A nanobody against a Filimonas zeae helix-turn-helix protein

The binder covers a mostly helical surface of the Cro/C1-type HTH DNA-binding domain-containing protein from Filimonas zeae, where acidic and basic side chains lie beside small nonpolar patches.

Target sequence: MITEPPFSTAKKLIDSGHIQNIKDLLDTVPKTRLARAMKTAPERFNKLIENPPLFTFEDAYKIADLIGVDERTLVLIIHEEKVRQQQFKEKAQKTKTKK

Starting nanobody: QVQLVESGGGLVQAGGSLRLSCAASGFTLSTAAMHWYRQAPGKEREWVAAIRREDGITHYADSVKGRFTISRDNAKNTVYLQMNSLKPEDTAVYYCNVIEYPGSDADETYWGQGTQVTVSA

Predicted structure:
Amino acid sequence: MITEPPFSTAKKLIDSGHIQNIKDLLDTVPKTRLARAMKTAPERFNKLIENPPLFTFEDAYKIADLIGVDERTLVLIIHEEKVRQQQFKEKAQKTKTKK
Amino acid sequence: QVQLVESGGGLVQAGGSLRLSCAASGFTLSTAAMHWYRQAPGKEREWVAAIRREDGITHYADSVKGRFTISRDNAKNTVYLQMNSLKPEDTAVYYCNVIEYPGSDADETYWGQGTQVTVSA
């Protein structure tokens, strides 16, 4: 567990329900800081962010451990990112077909 | 290249108000997530408030909720912390923190030098 900002900030915001997906997490923890702490190549981490189902349970457990939150909560945050991205794609399709 | 300059700190009586400013140069605030942190003597730096990039949704630490307001003025490229009903416990150096995503695979993190807030009993 990293007890310093921005990881300690992320813990507070997850525990209070203010971070509910990966996009919100990255507004608190810089992407490169998180990838480095996970010891994950930046290119791989970018692919995970762009396609959340590619996250492994091991990836989720690493992030949960780094932040100091429940592992199941982190799995849910990843799931909610998948949901957020799907809703964004659906809205973009409706905009393109609207005349 | 990016610079953050905090200002607006000072000495104020308990119950008073201050407005802190964090003026940014070298990037556009609307593309950045911004936080205020503070550090009291002998304590660890603690998070105070956040404003998200894009939607501008704000969050606050429980200790300041209802008293402090974070806001952004994109025309002035400045973020503010309006601090009302100040308490001696709010005495600290206040820091502005920025996270910017200028490229597809990169980020940048910046801190200001801080501004001192002292609240007398």
């Amino acid at each position: 567990m990293i007890t310093e900002p921005p990881f300690s900030t992320a813990k507070k915001l997850i525990d209070s329900g203010h971070i509910q997906n990966i996009k919100d997490l990255l507004d608190t923890v810089p992407k490169t800081r998180l990838a480095r702490a996970m010891k994950t190549a930046p290119e791989r981490f970018n692919k995970l962010i762009e396609n959340p189902p590619l996250f492994t349970f091991e990836d989720a457990y690493k992030i949960a451990d780094l932040i100091g939150v429940d592992e199941r909560t982190l799995v849910l945050i990843i799931h909610e990112e998948k949901v957020r991205q799907q809703q964004f794609k659906e809205k973009a399709q409706k905009t393109k077909t609207k005349k | 290249q990016v610079q953050l300059v905090e200002s607006g700190g000072g000495l104020v009586q308990a119950g008073g108000s201050l407005r802190l400013s964090c003026a940014a140069s070298g990037f556009t605030l609307s593309t950045a997530a911004m936080h205020w942190y503070r550090q009291a003597p002998g304590k660890e730096r603690e998070w105070v408030a956040a404003i998200r990039r894009e939607d501008g949704i704000t969050h606050y630490a429980d200790s300041v909720k209802g008293r402090f307001t974070i806001s952004r003025d994109n025309a002035k490229n400045t973020v503010y912390l309006q601090m009302n009903s100040l308490k001696p416990e709010d005495t600290a150096v206040y820091y502005c923190n920025v996270i910017e995503y200028p490229g597809s695979d990169a980020d940048e993190t910046y801190w200001g030098q801080g501004t001192q807030v002292t609240v007398s009993a």

Numbering runs sequentially along each chain, not by an antibody scheme. Nothing here is measured: the structures are computed, and each effect is a prediction about the interface. Every design mutates the nanobody and is compared with the baseline, the best design up to that point.

What affinity change is expected from p.Asp107Asn? In CDR3, Asp107 lies against target Pro30, Lys31 and Thr32, hydrogen bonding to the backbone of the latter two and to the Thr32 side chain. A large decrease is expected. No reliable complex emerges, but a neutral amide probably accepts these bonds less well than a carboxylate.

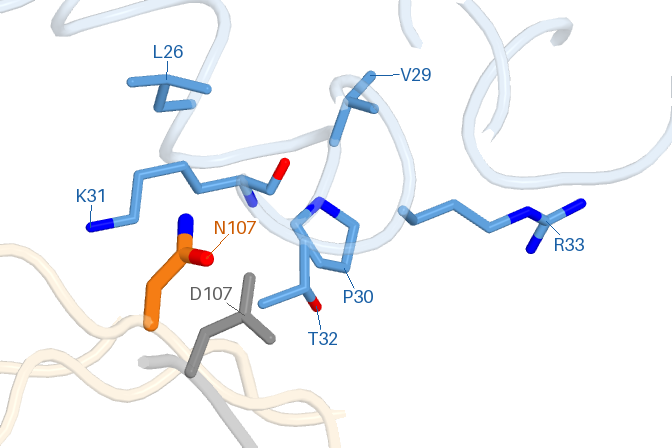
The p.Asp107Asn site near target Pro30, Lys31 and Thr32, with the old side chain gray, the new one orange and target residues blue. Throughout, dashed lines are the polar contacts of just the one model drawn; some don't hold up in repeat predictions, and the text doesn't count them.

Does p.Arg52Phe hurt or help binding? Arg52, in CDR2, rests on target Asp24 and forms a salt bridge with it. It is predicted to help, and this design becomes the baseline. Phe52 lies against both Asp24 and Asp27 of the target. The ring's broader packing may outweigh the lost salt bridge and some contacts shed by binder Glu54 and Asp107.

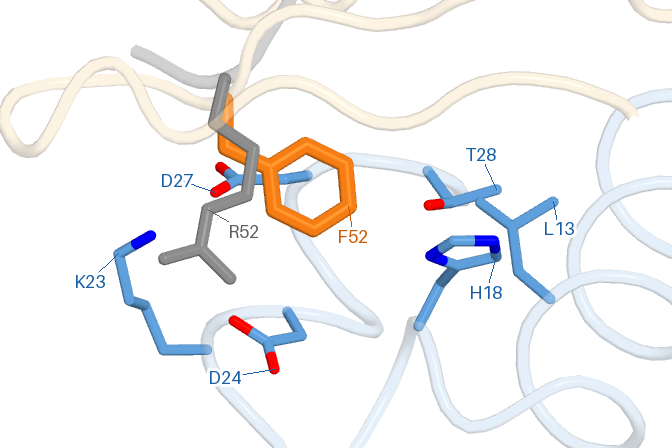
The p.Arg52Phe site among target Leu13, Asp24 and Asp27.

Is p.Asp55Thr an improvement on the baseline? Asp55, in CDR2, currently pairs with target Lys23. No, it is a predicted step backward. Thr55 makes no lasting contact. Losing an acid near the lysine may be the cost, although binder Glu54 takes over the salt bridge.

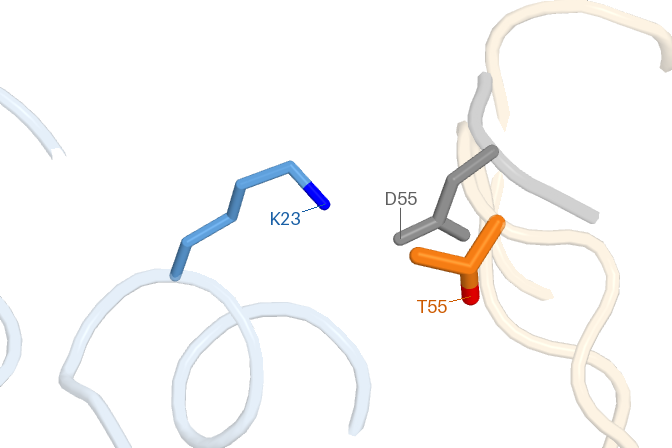
The p.Asp55Thr site beside target Lys23.

Does p.Ile99Leu make the binder less effective? Ile99, in CDR3, sits against target Asp27, Thr28 and Pro30. Yes, the model makes it less effective. Leu99 keeps Thr28 and Pro30 but trades Asp27 for Val29. Both side chains are equally large and hydrophobic, so shape is the likely difference.

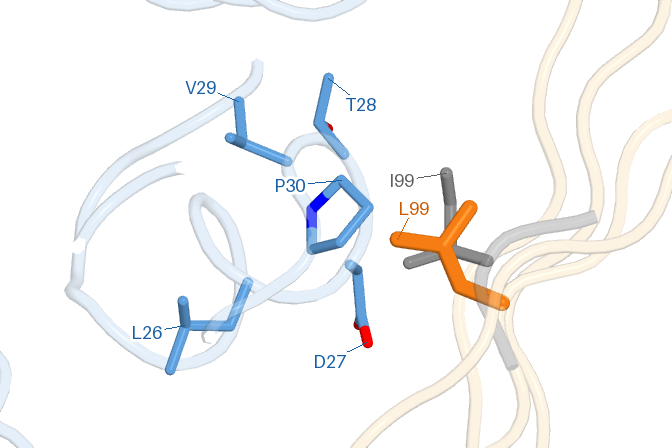
The p.Ile99Leu site along target Asp27 to Pro30.

How should affinity change with p.Ile57Ser? Ile57, in CDR2, has no consistent contact with the target. An increase is predicted, and the mutation joins the baseline. Ser57 makes no consistent contact either, while binder Ser104 loses its hydrogen bond to target Lys31 and binder Thr109 leaves target Pro30. The contacts do not explain the gain.

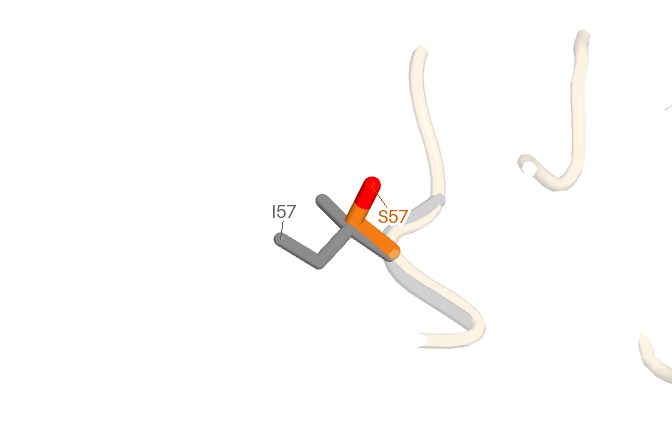
The p.Ile57Ser site, with no target residue near enough to draw.

Would p.Arg53Asp/p.Ile99Leu help or hurt? In CDR2, Arg53 forms a salt bridge and a backbone hydrogen bond with target Asp27 and also bonds to the target Leu26 backbone. Ile99 touches target Asp27, Thr28 and Pro30. The pair is predicted to hurt badly, and the model cannot place the binder with confidence. An acid facing Asp27 plausibly repels it, but Leu99 was already unfavorable alone, so the blame cannot be apportioned.

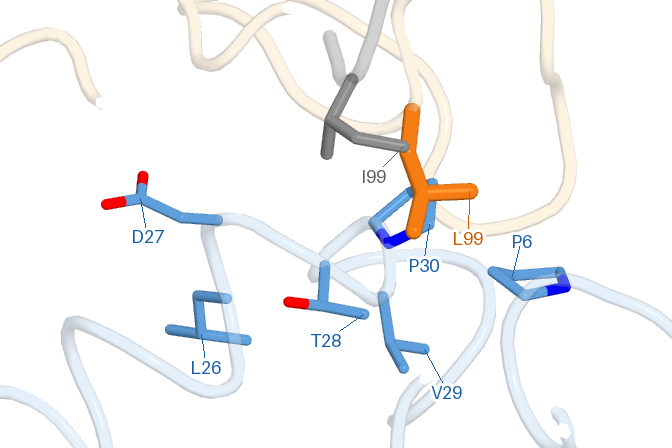
The p.Ile99Leu mutation of this pair, laid onto the baseline pose near target Asp27, Thr28 and Pro30.

Does p.Glu100Tyr/p.Gly103Ser improve on the baseline? Neither CDR3 residue touches the target steadily. Yes, it is a computed improvement, and both mutations are carried forward. The new side chains also lack steady contacts, but binder Ser104 regains its backbone bond to target Lys31 and binder Asp107 its bonds to target Thr32, while Ile99 leaves target Asp27. The loop may be better arranged, though neither mutation can be credited separately.

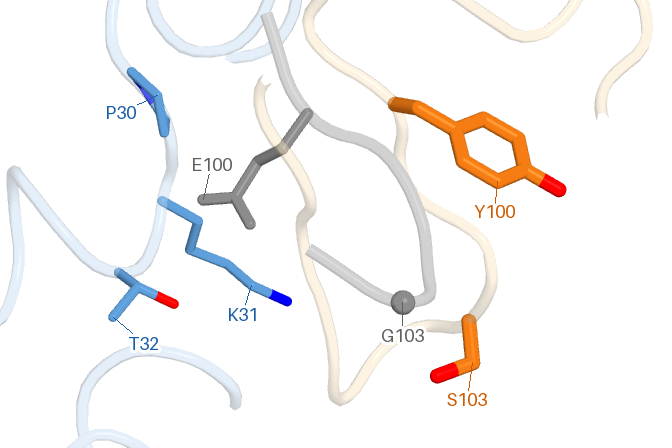
The p.Glu100Tyr/p.Gly103Ser sites, with target Pro30, Lys31 and Thr32.

Is the binder less effective with p.His59Leu/p.Ile99Val? His59, in CDR2, packs and hydrogen bonds with target His18, and Ile99 covers target Thr28 and Pro30. Yes, much less effective in the prediction. Leu59 turns to target Leu13 and Ser16, and Val99 adds target Asp27 to its contacts. Binder Phe52 and Arg53 lose some of their hold on target Asp24 and Asp27. Leucine cannot replace the histidine's hydrogen bond, a plausible cost, but the smaller valine may contribute too.

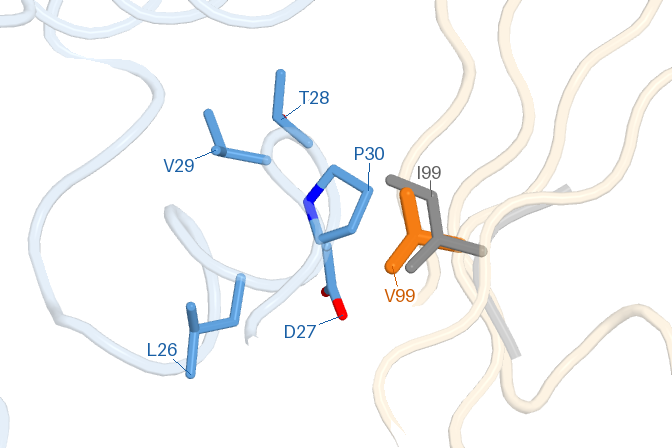
The p.Ile99Val mutation of this pair near target Asp27, Thr28 and Pro30.

What is the expected effect of p.His35Ser/p.Asp107Tyr on affinity? His35, in CDR1, bonds to the target Asp27 backbone and leans on target Thr28, while Asp107 bonds to the backbone and side chain of target Thr32. A steep decrease is expected, with no dependable binding arrangement. Serine may be too short to reach, and tyrosine replaces a compact charged acceptor with a bulky ring. Either could be responsible.

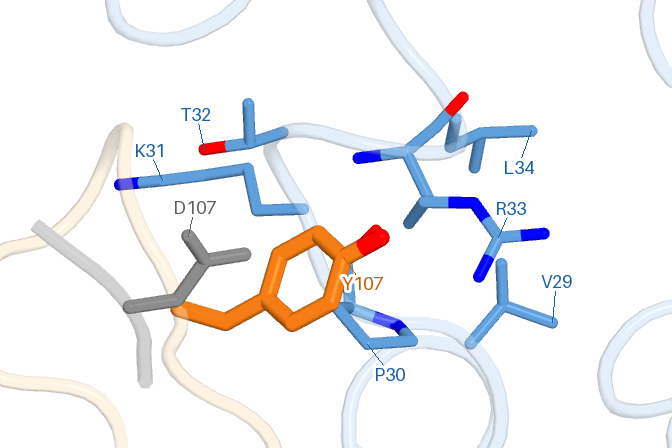
The p.Asp107Tyr mutation of this pair, laid onto the baseline pose near target Pro30, Lys31 and Thr32.

Does the reversion p.Phe52Arg hurt or help? Phe52 now spans target Leu13, Asp24 and Asp27. It hurts the modelled binding. Arg52 restores the Asp24 salt bridge, touches Asp27 and bonds to the target His18 backbone, but it misses Leu13, and framework Tyr37 leaves target Pro5. Arginine has now trailed phenylalanine in two backgrounds, suggesting that this spot values a nonpolar ring above extra polar bonds.

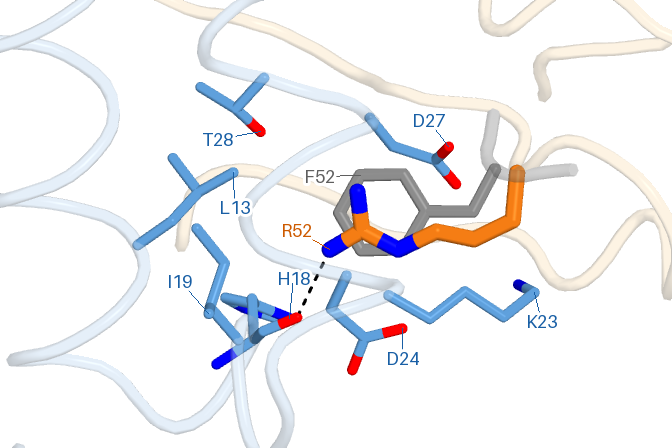
The p.Phe52Arg site among target Leu13, His18, Asp24 and Asp27.

Is p.Tyr101Trp a step up from the baseline? Tyr101, in CDR3, nestles against target Leu26 and Lys31 and hydrogen bonds to the backbone of each. No, it is predicted to be a step down. Trp101 touches only target Asp27, and binder Asp107 loses part of its grip on target Thr32. The larger ring apparently cannot reproduce the tyrosine's fit or the bonds of its hydroxyl.

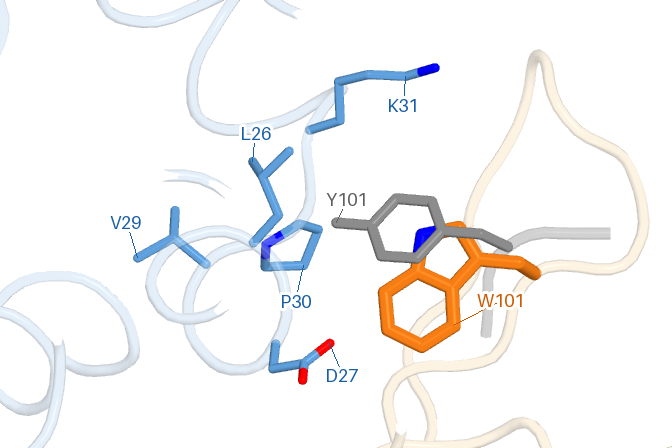
The p.Tyr101Trp site near target Leu26, Asp27 and Lys31.

Does p.Tyr101Phe reduce the binder's effectiveness? It removes just the hydroxyl from the tyrosine that bonds to target Leu26 and Lys31. Yes, predicted binding is far weaker. Phe101 only grazes target Leu26 and Asp27, and binder Asp107 again loosens from target Thr32. The hydroxyl seems to fasten the ring in place and may steady the surrounding loop.

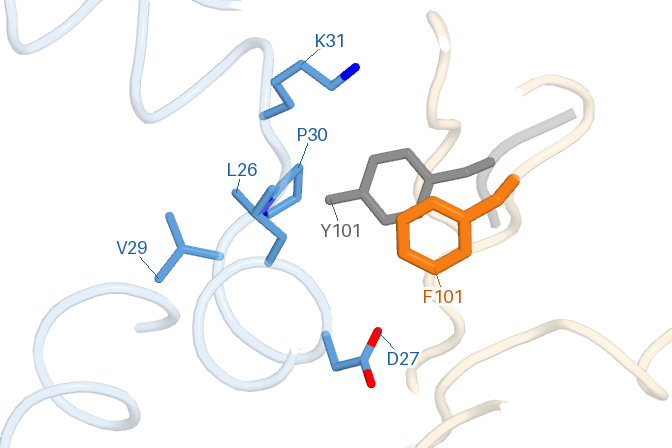
The p.Tyr101Phe site near target Leu26, Asp27 and Lys31.

Which way is affinity expected to move with p.His35Tyr? His35 bonds to the target Asp27 backbone and touches target Thr28. It is expected to fall. Tyr35 keeps that bond, adds one to Thr28 and reaches target Thr9, but framework Tyr37 no longer rests on Thr9. The longer side chain may crowd its neighbor, offsetting its own new contacts.

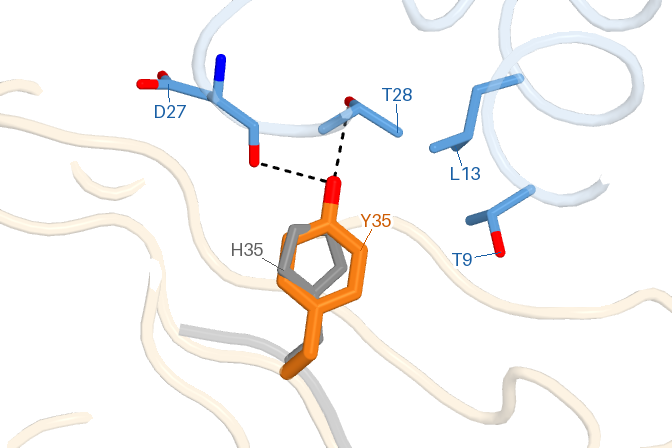
The p.His35Tyr site among target Thr9, Asp27 and Thr28.

Is p.Phe52Leu/p.Asp105Asn helpful or harmful? Phe52 covers target Leu13, Asp24 and Asp27, while Asp105, in CDR3, only brushes target Lys31 and Asn46. It is very harmful to predicted binding. Leu52 keeps both aspartates but loses Leu13, and Asn105 stays peripheral, also skimming target Glu50. Binder Arg53 ends up near the like-charged target Lys23. Reduced packing at position 52 is a reasonable suspect, but the lost charge at 105 is not ruled out.

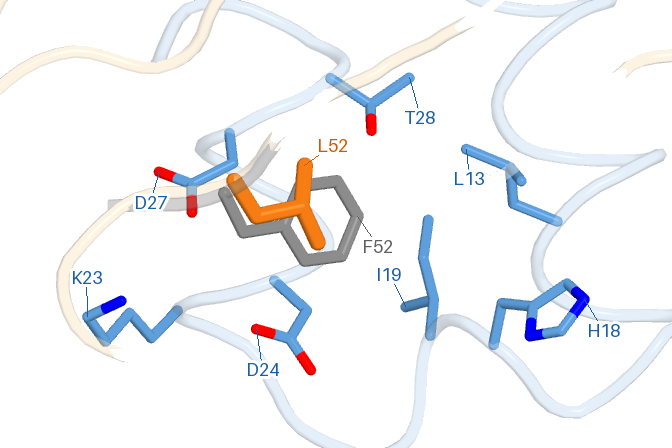
The p.Phe52Leu mutation of this pair among target Leu13, Asp24 and Asp27.

Does p.Phe52Leu/p.Asp55Arg beat the baseline? Phe52 lies across target Leu13, Asp24 and Asp27, and Asp55 by now only skims target Lys23. No, it is a large step backward in the model. Leu52 makes just glancing contact with target His18, Asp27 and Thr28. Arg55 pairs with target Asp24 and binder Glu54 with target Lys23, yet these salt bridges do not compensate. Both designs carrying Leu52 fare poorly, which points toward the missing ring without isolating it.

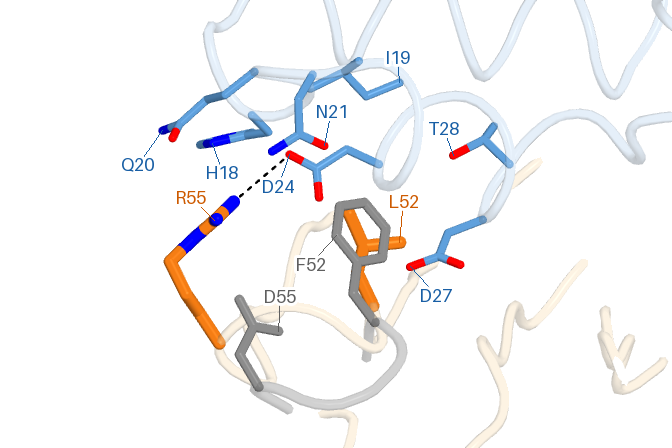
The p.Phe52Leu/p.Asp55Arg sites, with target His18, Asp24, Asp27 and Thr28.

Does p.Asp55Glu leave the binder less effective? It lengthens the acid that lightly touches target Lys23. No, the binder is predicted to be about equally effective, and the baseline keeps Asp55. Glu55 has no persistent contact. Set beside the threonine result, this suggests that a negative charge here matters more than a particular salt bridge.

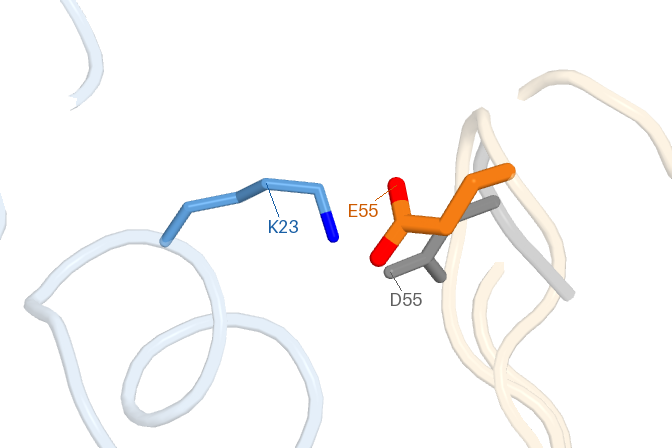
The p.Asp55Glu site beside target Lys23.

What should p.Arg53Asp/p.Tyr101Glu do to affinity? Arg53 holds target Asp27 through packing, a salt bridge and a backbone bond, and Tyr101 bridges the backbone of target Leu26 and Lys31. A large decrease is predicted. Asp53 pairs with target Lys23 but sits close to the like-charged Asp27. Glu101 pairs with Lys31 but gives up the tyrosine's packing and backbone bonds, and binder Phe52 slips off target Leu13. The new salt bridges appear to be poor substitutes, though the two effects cannot be separated.

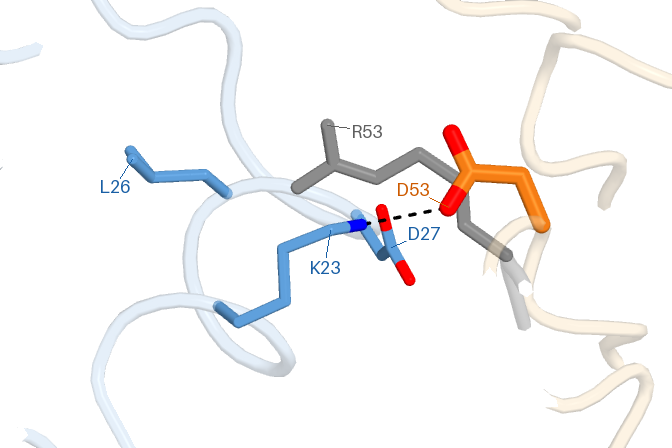
The p.Arg53Asp mutation of this pair near target Lys23, Leu26 and Asp27.

The best design overall carries p.Arg52Phe/p.Ile57Ser/p.Glu100Tyr/p.Gly103Ser. Its interface is modelled with confidence, and it is predicted to bind far better than the starting nanobody.

Final sequence: QVQLVESGGGLVQAGGSLRLSCAASGFTLSTAAMHWYRQAPGKEREWVAAIFREDGSTHYADSVKGRFTISRDNAKNTVYLQMNSLKPEDTAVYYCNVIYYPSSDADETYWGQGTQVTVSA

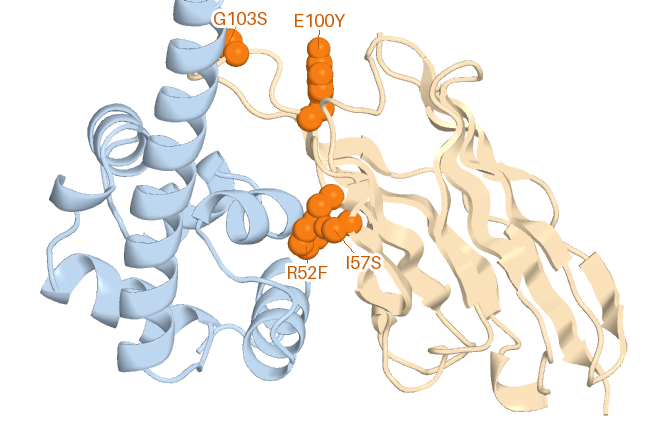
The final complex, with the target pale blue, the binder pale orange and side chains that differ from the start as orange spheres.

What does this target want from a binder? The predictions favor an aromatic ring at binder position 52, across target Leu13, Asp24 and Asp27, and isoleucine at 99, against target Thr28 and Pro30. They favor precise hydrogen bonding from the Tyr101 hydroxyl to the target Leu26 and Lys31 backbone, from the Asp107 carboxylate to target Thr32, and from a compact His35 to the target Asp27 backbone. Binder Arg53 opposite target Asp27 and His59 opposite target His18 also look worth keeping, though they were only changed in pairs. Framework Tyr37 and Trp47 cover target Pro5, Thr9 and Leu13 and, like binder Ala33 on target Asp27, were never varied.

Away from the main contacts, the predictions favor an acid at binder position 55, serine at 57, and Tyr100 together with Ser103. They argue against an acid facing target Asp27, against near-matches for Ile99, Tyr101 or Asp107, and against giving up close packing or backbone hydrogen bonds for extra salt bridges.